User: This antibody Fv covers a helical patch, the adjoining loop and the lysine-rich tail of an XRE family transcriptional regulator from Desulfovibrionaceae.

Target: MEEKILCPFGEVLRHARKERGLTQYRLAKMVKRNPRYISMLEHNKREPQLSTVLMLARAMGMDVGELVRNVDALLPEDWAKPDEEDIRPKKAGRPKKNTTQKS

Starting design: VH: QVQLVQSGAEVKETGESLNISCKVSGNSSSRYIISWVRQMPGNGLEWMGRIYLDDSETNYRPSFQGHVTISADKSTSTAYLQWRSLKASDTAMYYCARNQVRRLGGESRALNFDIWGQGTMVTVSS VL: EIVMTQSPLTLPVTPGAPASISCRSSQSLLSSDGFNLLDWYLQKPGQSPQLLIYLAWARYSGVPDRFSGSGSGTDFTLKISRVEAEDVGVYYCMQNLEGSDFGQGTRLEIK

Predicted complex (target, then binder):
């Protein structure tokens, strides 16, 4: 049984909301939902449909692409990876080494 | 339950060689990236370098280049930190840690240290 | 090499009080895709370091929500809303943009 990390939309939503000074109550009002709905999303008790993601991004004045990129960044690379029979890609990209040189 | 299990404490004299190890333990088929981190007595943490276990490619902090050798044995999922000739200033706690890989837009990066070994104390007397 | 400067270096805190630790980098930690590549670690007495925050703000699995990270570019902050006895230890920020560099550490002490 492969162990999956749930999609971390909740952490991203909470961060985006707090950065914009919005309470759960205020955000819920803006999207015409009850505050429990926002709380459930933020605690990952429900994964949002795409329409929900778009609605929340628009309510927060946020680029939806940025919202989705943030979710992707919080997933480990091996999320949705096959089990130990994973075929090692000979030409697949490698994790970028943390080396950047100015000179 | 992936764990990093390090070799035991070492007491050495100046000029001796040393090889300490960090074994990936647990049921995993993922490619691993292992960093070594030094902590001198009473001091903070210092990243030394990393190794990709799948092909042994390494990346050193410049100040450690040429002073230590980082290597790996893919068949045993073990990373090594090696000295040819120890100095008293090598007295420190040495940790290994797994770099967690994350996808940042169009690129994957070796990032945060999510799993740490228990540490290997190395004491070098003059 | 990126110089990471923490302040304060020693932080005595009354139990239940908030705490704030600053980390400044010598260059921006923003990646080309707009992520701040900054971690926070806690090393409790006698233990290995443990990850608290990554990407400047994301809490690692199992980290209590009294811990929060903020900041962008070169200035970053770790906050603990209510310090508990188990929070004693040394806090390190670390950059992941080019290699890795730790700050000098901030020793949090209970008063």
């Amino acid at each position: 049984m492969e162990e999956k990390i749930l999609c971390p939309f909740g952490e991203v939503l909470r961060h985006a909301r707090k950065e914009r000074g919005l309470t759960q109550y205020r955000l819920a009002k803006m999207v015409k939902r009850n505050p429990r709905y926002i709380s459930m999303l933020e605690h990952n008790k429900r994964e949002p449909q795409l329409s929900t993601v778009l609605m929340l991004a628009r309510a927060m004045g946020m680029d939806v692409g940025e919202l989705v990129r943030n979710v992707d960044a919080l997933l480990p690379e091996d999320w949705a990876k096959p089990d130990e029979e994973d075929i090692r890609p000979k030409k697949a990209g490698r994790p970028k080494k943390n080396t950047t040189q100015k000179s | 339950q992936v764990q990093l299990v390090q070799s035991g404490a070492e007491v050495k004299e100046t000029g001796e060689s040393l090889n300490i190890s960090c074994k990936v333990s647990g049921n995993s088929s993922s490619r691993y990236i292992i960093s070594w981190v030094r902590q001198m007595p009473g001091n903070g943490l210092e990243w030394m370098g990393r190794i990709y276990l799948d092909d042994s490619e390494t990346n050193y902090r410049p100040s450690f280049q040429g002073h230590v050798t980082i290597s790996a044995d893919k068949s045993t999922s073990t990373a090594y930190l090696q000295w040819r000739s120890l100095k008293a200033s090598d007295t420190a706690m040495y940790y290994c840690a797994r770099n967690q890989v994350r996808r940042l837009g169009g690129e994957s990066r070796a990032l945060n240290f999510d799993i740490w070994g228990q540490g290997t104390m190395v004491t070098v007397s003059s | 090499e990126i110089v990471m400067t923490q302040s304060p270096l020693t932080l005595p805190v009354t139990p239940g009080a908030p705490a704030s630790i600053s980390c400044r980098s010598s260059q921006s930690l923003l990646s080309s895709d707009g992520f701040n590549l900054l971690d926070w670690y806690l090393q409790k007495p006698g233990q290995s370091p443990q990850l608290l925050i990554y990407l400047a703000w994301a809490r690692y699995s199992g980290v209590p929500d009294r811990f929060s990270g903020s900041g962008s570019g070169t200035d970053f902050t770790l906050k603990i809303s209510r310090v508990e006895a188990e929070d004693v230890g040394v806090y390190y920020c670390m950059q992941n943009l080019e290699g890795s560099d730790f700050g000098q550490g901030t020793r949090l002490e209970i008063k």

How should I read the answers?

Model: Structures and binding effects are computed estimates, untested by experiment. H: and L: mark the binder's heavy and light chains, each numbered sequentially; unprefixed residues are the target's. Each step is compared with the template, the best design so far.

User: If we put valine in place of L:Leu55, do we lose affinity?

Model: Yes, predicted affinity falls. This CDR-L2 leucine rests on Ala73. Valine meets Leu74 instead, and L:Phe35 loses Arg69. The shorter branch probably fits this spot less well.

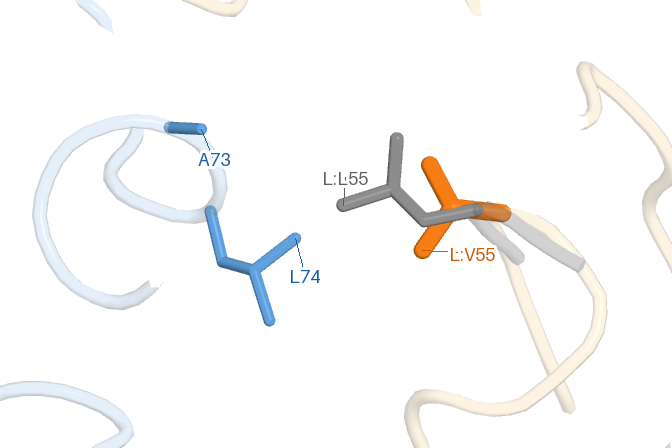
Valine in place of L:Leu55 beside Ala73 and Leu74, with the old side chain gray, the new orange and target residues blue. Each close-up shows one of several predicted models, with close polar atoms joined by dashes; the text counts only contacts that most of the models share.

User: Is this binder improved by isoleucine in place of H:Arg102?

Model: It appears not; predicted binding worsens sharply. The CDR-H3 arginine hydrogen-bonds to the Leu74 backbone, which isoleucine's side chain cannot do. No reliable pose emerges, suggesting that bond is an anchor.

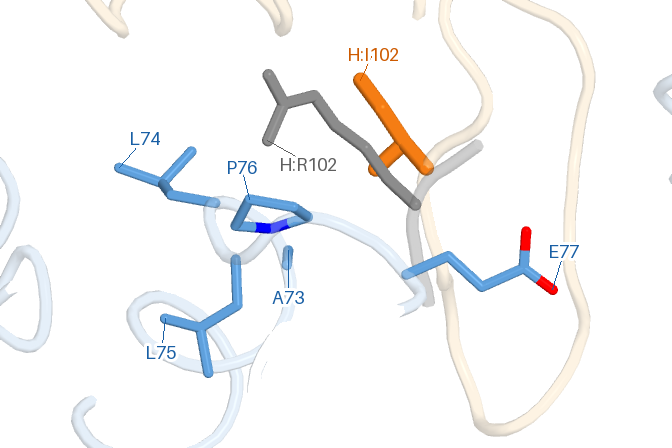
Isoleucine in place of H:Arg102, with Ala73 through Glu77.

User: With arginine in place of H:Tyr52 and tryptophan in place of L:Glu98, is the variant stronger than the template?

Model: No, it is predicted to be equivalent. The old residues lie against the tail, tyrosine on Arg94 and Lys97, glutamate on Thr100. Neither replacement holds a contact, and salt bridges to Arg94 disappear as the binder shifts. These tail contacts may contribute little.

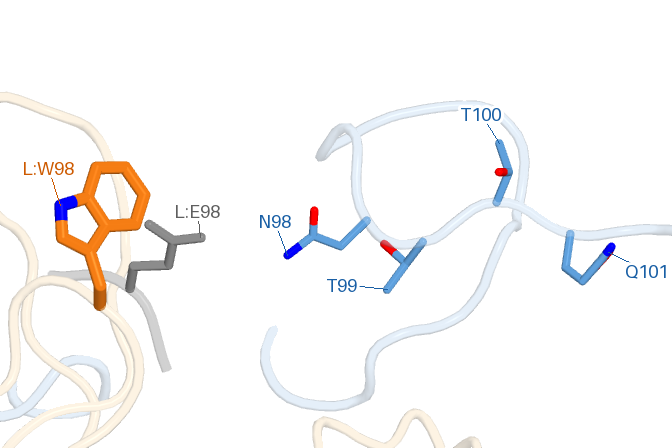
Tryptophan in place of L:Glu98, with Asn98 through Gln101.

User: Does arginine in place of L:Leu55 cost affinity?

Model: Yes, heavily, in the prediction. Where leucine covers Ala73, arginine leaves no credible docking. A long, charged side chain probably suits this nonpolar spot poorly.

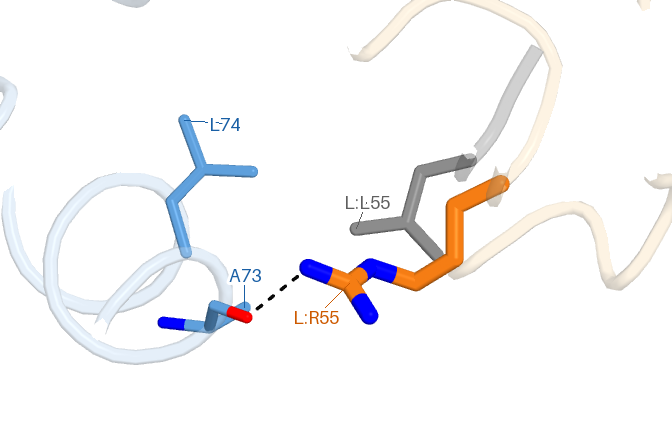
Arginine in place of L:Leu55, near Ala73 and Leu74.

User: Do leucine in place of H:Ser29 and isoleucine in place of L:Phe35 improve the binder?

Model: It appears not; modelled binding worsens. Neither residue at H:29 engages the target steadily. The CDR-L1 phenylalanine lies across Arg69, Asn70 and Ala73, which isoleucine only grazes. Losing the ring is the likelier cause, though the substitutions come together.

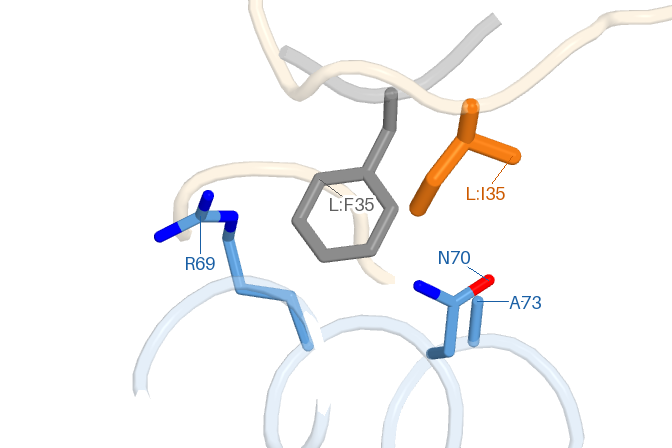
Isoleucine in place of L:Phe35, facing Arg69, Asn70 and Ala73.

User: Is a variant with asparagine in place of H:Asp55 and tyrosine in place of L:Trp57 stronger?

Model: Yes, it is predicted to be stronger and becomes the template. Asparagine gives up the salt bridge to Arg94. Tyrosine keeps tryptophan's contacts with Glu11 and His15, but not Val12 or Leu74. The binder shifts, shedding more tail contacts, while H:Gln100 reaches Pro76 and L:Tyr54 hydrogen-bonds to the Leu74 backbone. That seating may explain the gain, which neither substitution can claim alone.

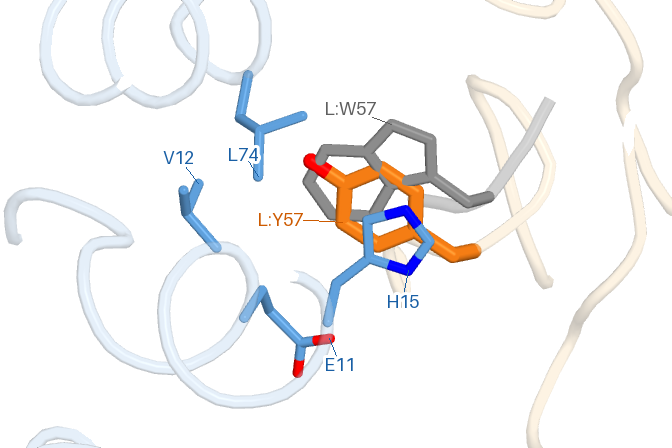
Tyrosine in place of L:Trp57, with Glu11, Val12, His15 and Leu74.

User: Do we lose affinity with tryptophan in place of H:Arg109, arginine in place of L:Phe35 and leucine in place of L:Tyr57?

Model: Yes, the predicted loss is large, with no dependable pose. H:Arg109 only brushes Lys96, but L:Phe35 covers Asn70 and Ala73, and L:Tyr57 covers Glu11 and His15. Removing both rings plausibly undermines the light chain's hold.

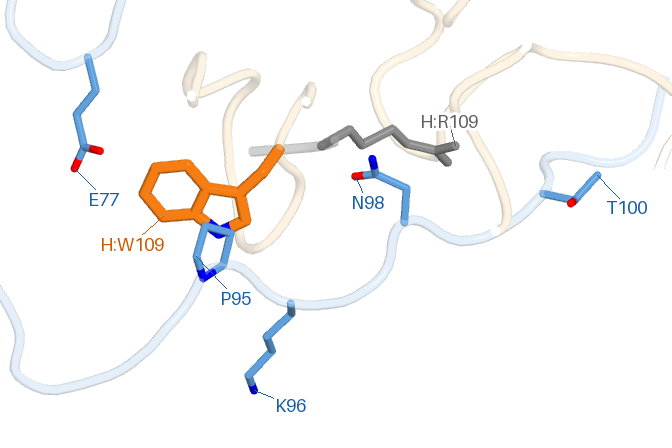
Tryptophan in place of H:Arg109, with Glu77, Pro95, Lys96 and Asn98.

User: Is the binder improved by tyrosine in place of L:Phe35?

Model: It appears not; predicted binding is about the same, so phenylalanine stays. The ring still covers Asn70 and Ala73, and tyrosine adds a hydrogen bond to Asn70, perhaps merely replacing one to water.

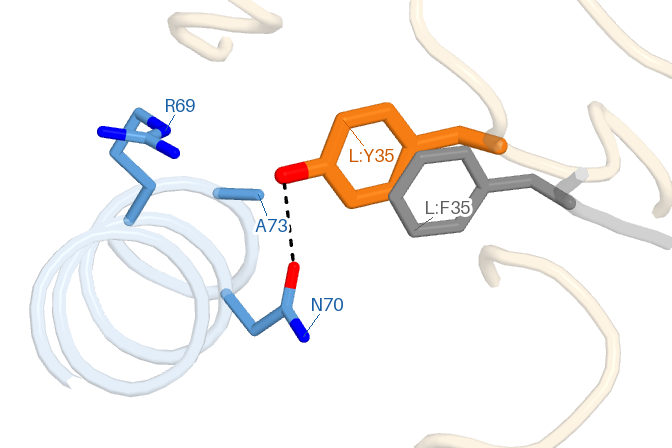
Tyrosine in place of L:Phe35, with Arg69, Asn70 and Ala73.

User: Is the variant with arginine in place of H:Ser29 a stronger binder?

Model: Yes, stronger in the model, and it becomes the template. This CDR-H1 serine hydrogen-bonds to Glu84; in a shifted pose, arginine forms salt bridges with Glu2 and Asp83. Its reach and positive charge seem to suit this acidic surface.

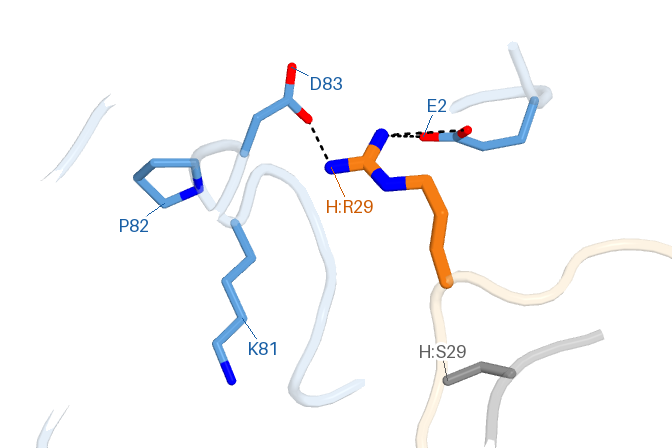
Arginine in place of H:Ser29 near Glu2 and Asp83, with the old binder laid onto the new pose.

User: With phenylalanine in place of L:Arg59 and threonine in place of L:Leu97, do we lose affinity?

Model: Yes, computed affinity falls. Phenylalanine keeps the packing and backbone hydrogen bond with Glu11 but loses the salt bridge. Threonine settles on Thr100, whereas leucine skims Asn98. The lost charge pairing may outweigh any relief of repulsion from Arg14.

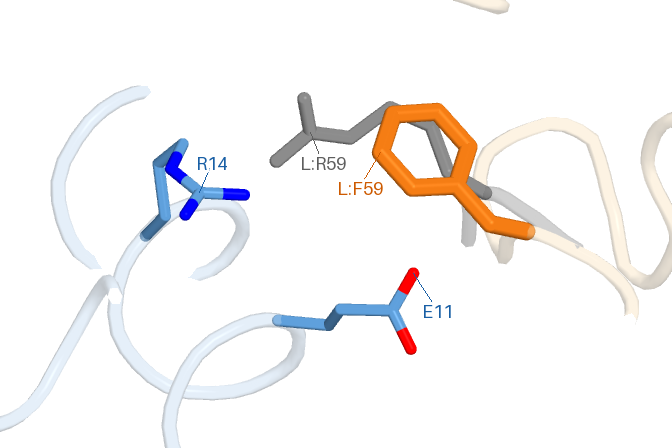
Phenylalanine in place of L:Arg59, with Glu11 and Arg14.

User: Is it improved by lysine in place of H:Arg29, tyrosine in place of H:Thr58 and leucine in place of H:Arg102?

Model: It appears not; predicted binding worsens. Lysine keeps the Asp83 salt bridge and trades Glu2 for the Lys81 backbone, while H:58 makes no lasting contact either way. Leucine forfeits the Leu74 hydrogen bond and hardly meets the target, a likely contributor given isoleucine's result there.

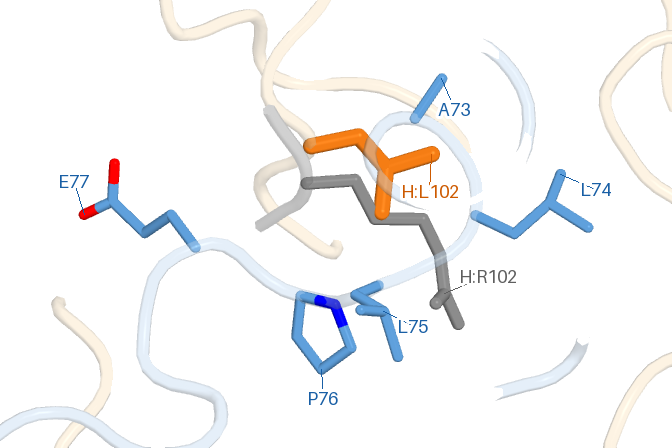
Leucine in place of H:Arg102, with Ala73 through Glu77.

User: Is a variant with arginine in place of H:Ser108 and glutamine in place of L:Tyr54 stronger?

Model: No, it is predicted to be weaker. Arginine exchanges serine's contacts with Pro95 and Lys96 for a salt bridge to Glu77. Glutamine still touches Leu74 but lacks the framework tyrosine's hydrogen bond to its backbone. As the pose shifts, H:Arg102 switches its bond to Leu75 and H:Gln100 leaves Pro76. The new bridge apparently cannot compensate.

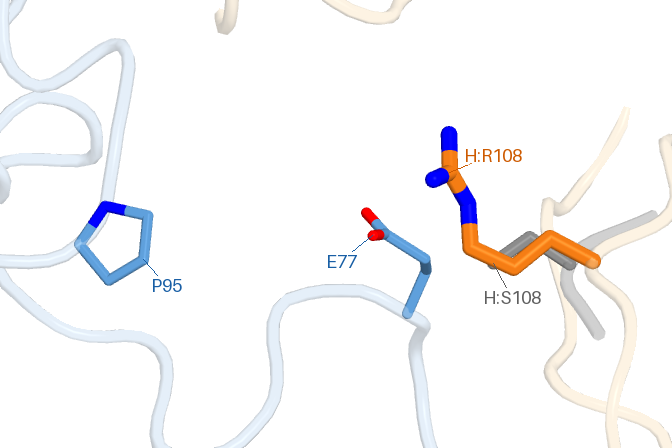
Arginine in place of H:Ser108, with Glu77 and Pro95.

User: Do asparagine in place of H:Ser30 and tryptophan in place of H:Arg109 cost affinity?

Model: Yes, modelled affinity drops. Asparagine loses serine's hydrogen bond to Asp78. Tryptophan leaves the like-charged Lys96 for Pro95 and Asn98, but the binder moves and H:Arg29 loses Asp83. Tail packing may be a poor trade for those acidic partners.

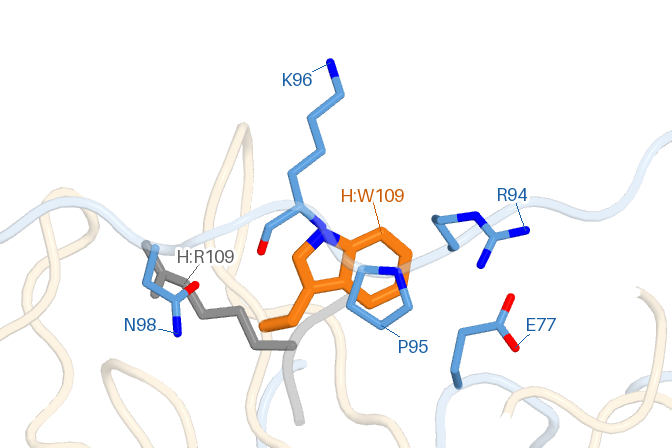
Tryptophan in place of H:Arg109, with Pro95, Lys96 and Asn98.

User: Is the binder improved by leucine in place of L:Phe35?

Model: It appears not; predicted binding is much worse. Leucine scarcely reaches Asn70 and Ala73, and H:Gln100 loses Pro76. With tyrosine tolerated, this lone substitution suggests the site needs a flat ring rather than hydrophobicity alone.

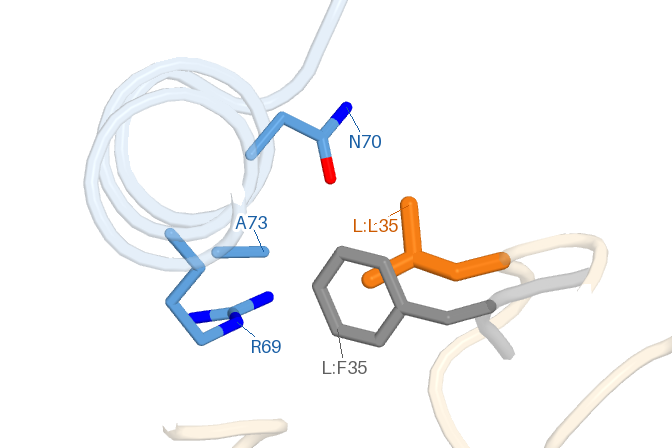
Leucine in place of L:Phe35, with Arg69, Asn70 and Ala73.

User: Is the variant with arginine in place of H:Asn27 stronger than the template?

Model: No, it is equivalent in the prediction, and the template stands. Neither side chain finds a steady partner, so the extra charge presumably adds little.

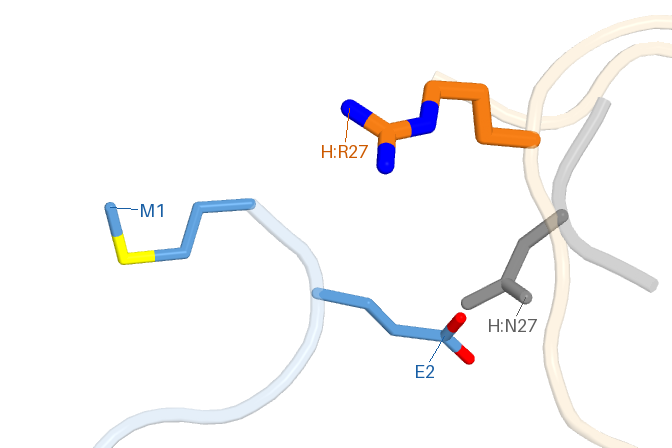
Arginine in place of H:Asn27, with Met1 and Glu2.

User: With valine in place of H:Thr58, proline in place of H:Leu111 and phenylalanine in place of L:Glu98, do we lose affinity?

Model: Yes, predicted affinity falls steeply. The old residues make little or no contact, and of the new ones only proline grazes the target, at Leu74 and Pro76. Yet H:Val101 loses its packing and backbone hydrogen bond with Glu77, and H:Arg102 its bond to Leu74. Proline may distort CDR-H3, though it is not tried alone.

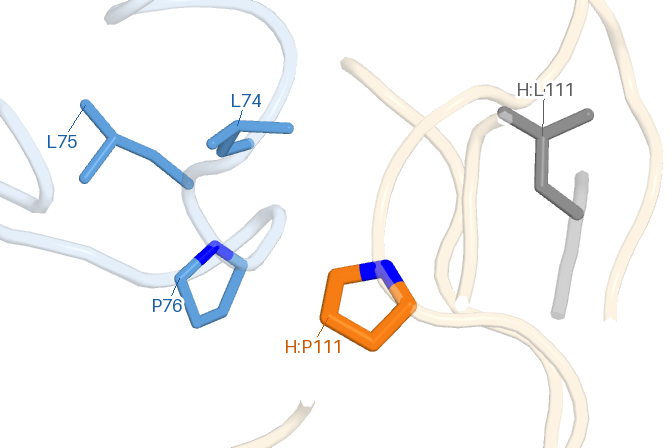
Proline in place of H:Leu111 near Leu74 through Pro76, with the old binder laid onto the new pose.

User: Is it improved by arginine in place of H:Asn27, asparagine in place of H:Ser30 and asparagine in place of L:Ser31?

Model: It appears so; predicted binding strengthens, making this the template. H:Arg27 now forms salt bridges with Asp83 and Asp86, while H:Arg29 releases Asp83. H:Asn30 gives up Asp78 and brushes Glu84, and H:Ser28 gains hydrogen bonds along Asp83 to Glu85. L:31 holds no contact before or after. Since H:Arg27 alone is neutral, the combination probably reseats CDR-H1.

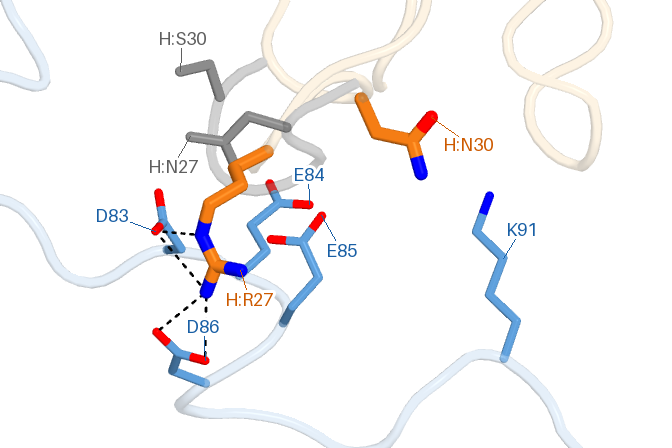
Arginine in place of H:Asn27 and asparagine in place of H:Ser30, along Asp83 through Asp86, with the old binder laid onto the new pose.

User: Which design is best overall?

Model: This last template, predicted to bind far better than the start, with moderate confidence in its interface. It carries H:Arg27, H:Arg29, H:Asn30, H:Asn55, L:Asn31 and L:Tyr57.

Final design: VH: QVQLVQSGAEVKETGESLNISCKVSGRSRNRYIISWVRQMPGNGLEWMGRIYLDNSETNYRPSFQGHVTISADKSTSTAYLQWRSLKASDTAMYYCARNQVRRLGGESRALNFDIWGQGTMVTVSS VL: EIVMTQSPLTLPVTPGAPASISCRSSQSLLNSDGFNLLDWYLQKPGQSPQLLIYLAYARYSGVPDRFSGSGSGTDFTLKISRVEAEDVGVYYCMQNLEGSDFGQGTRLEIK

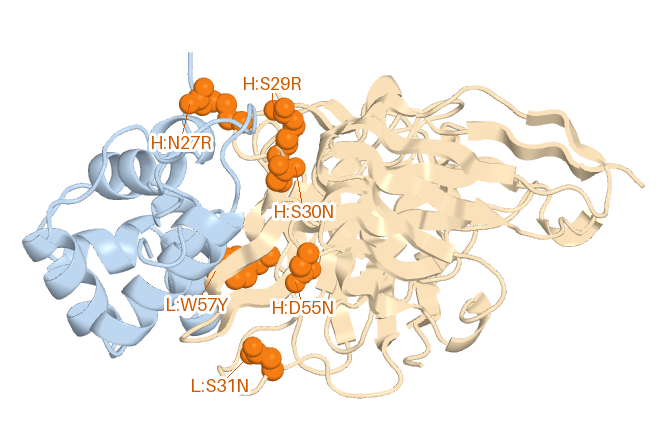
The final complex, target pale blue and binder pale orange, with side chains that differ from the start as orange spheres.

User: What does this target want from a binder?

Model: The predictions favor an aromatic ring at L:35 over Asn70 and Ala73, leucine at L:55 on Ala73, and hydrogen bonds from H:Arg102 and L:Tyr54 to the Leu74 backbone. H:Gln100 and H:Val101 extend that hold to Pro76 and Glu77, and L:Tyr57 rests on His15.

They also favor positive charge where it finds a partner: L:Arg59 at Glu11, and H:Arg27, H:Arg29 and H:Arg31 along the acidic stretch from Asp83 to Asp86.

They disfavor aliphatic residues at L:35 or H:102, valine or arginine at L:55, and possibly proline at H:111. The basic tail appears to offer little, and the best design holds no steady contact with it.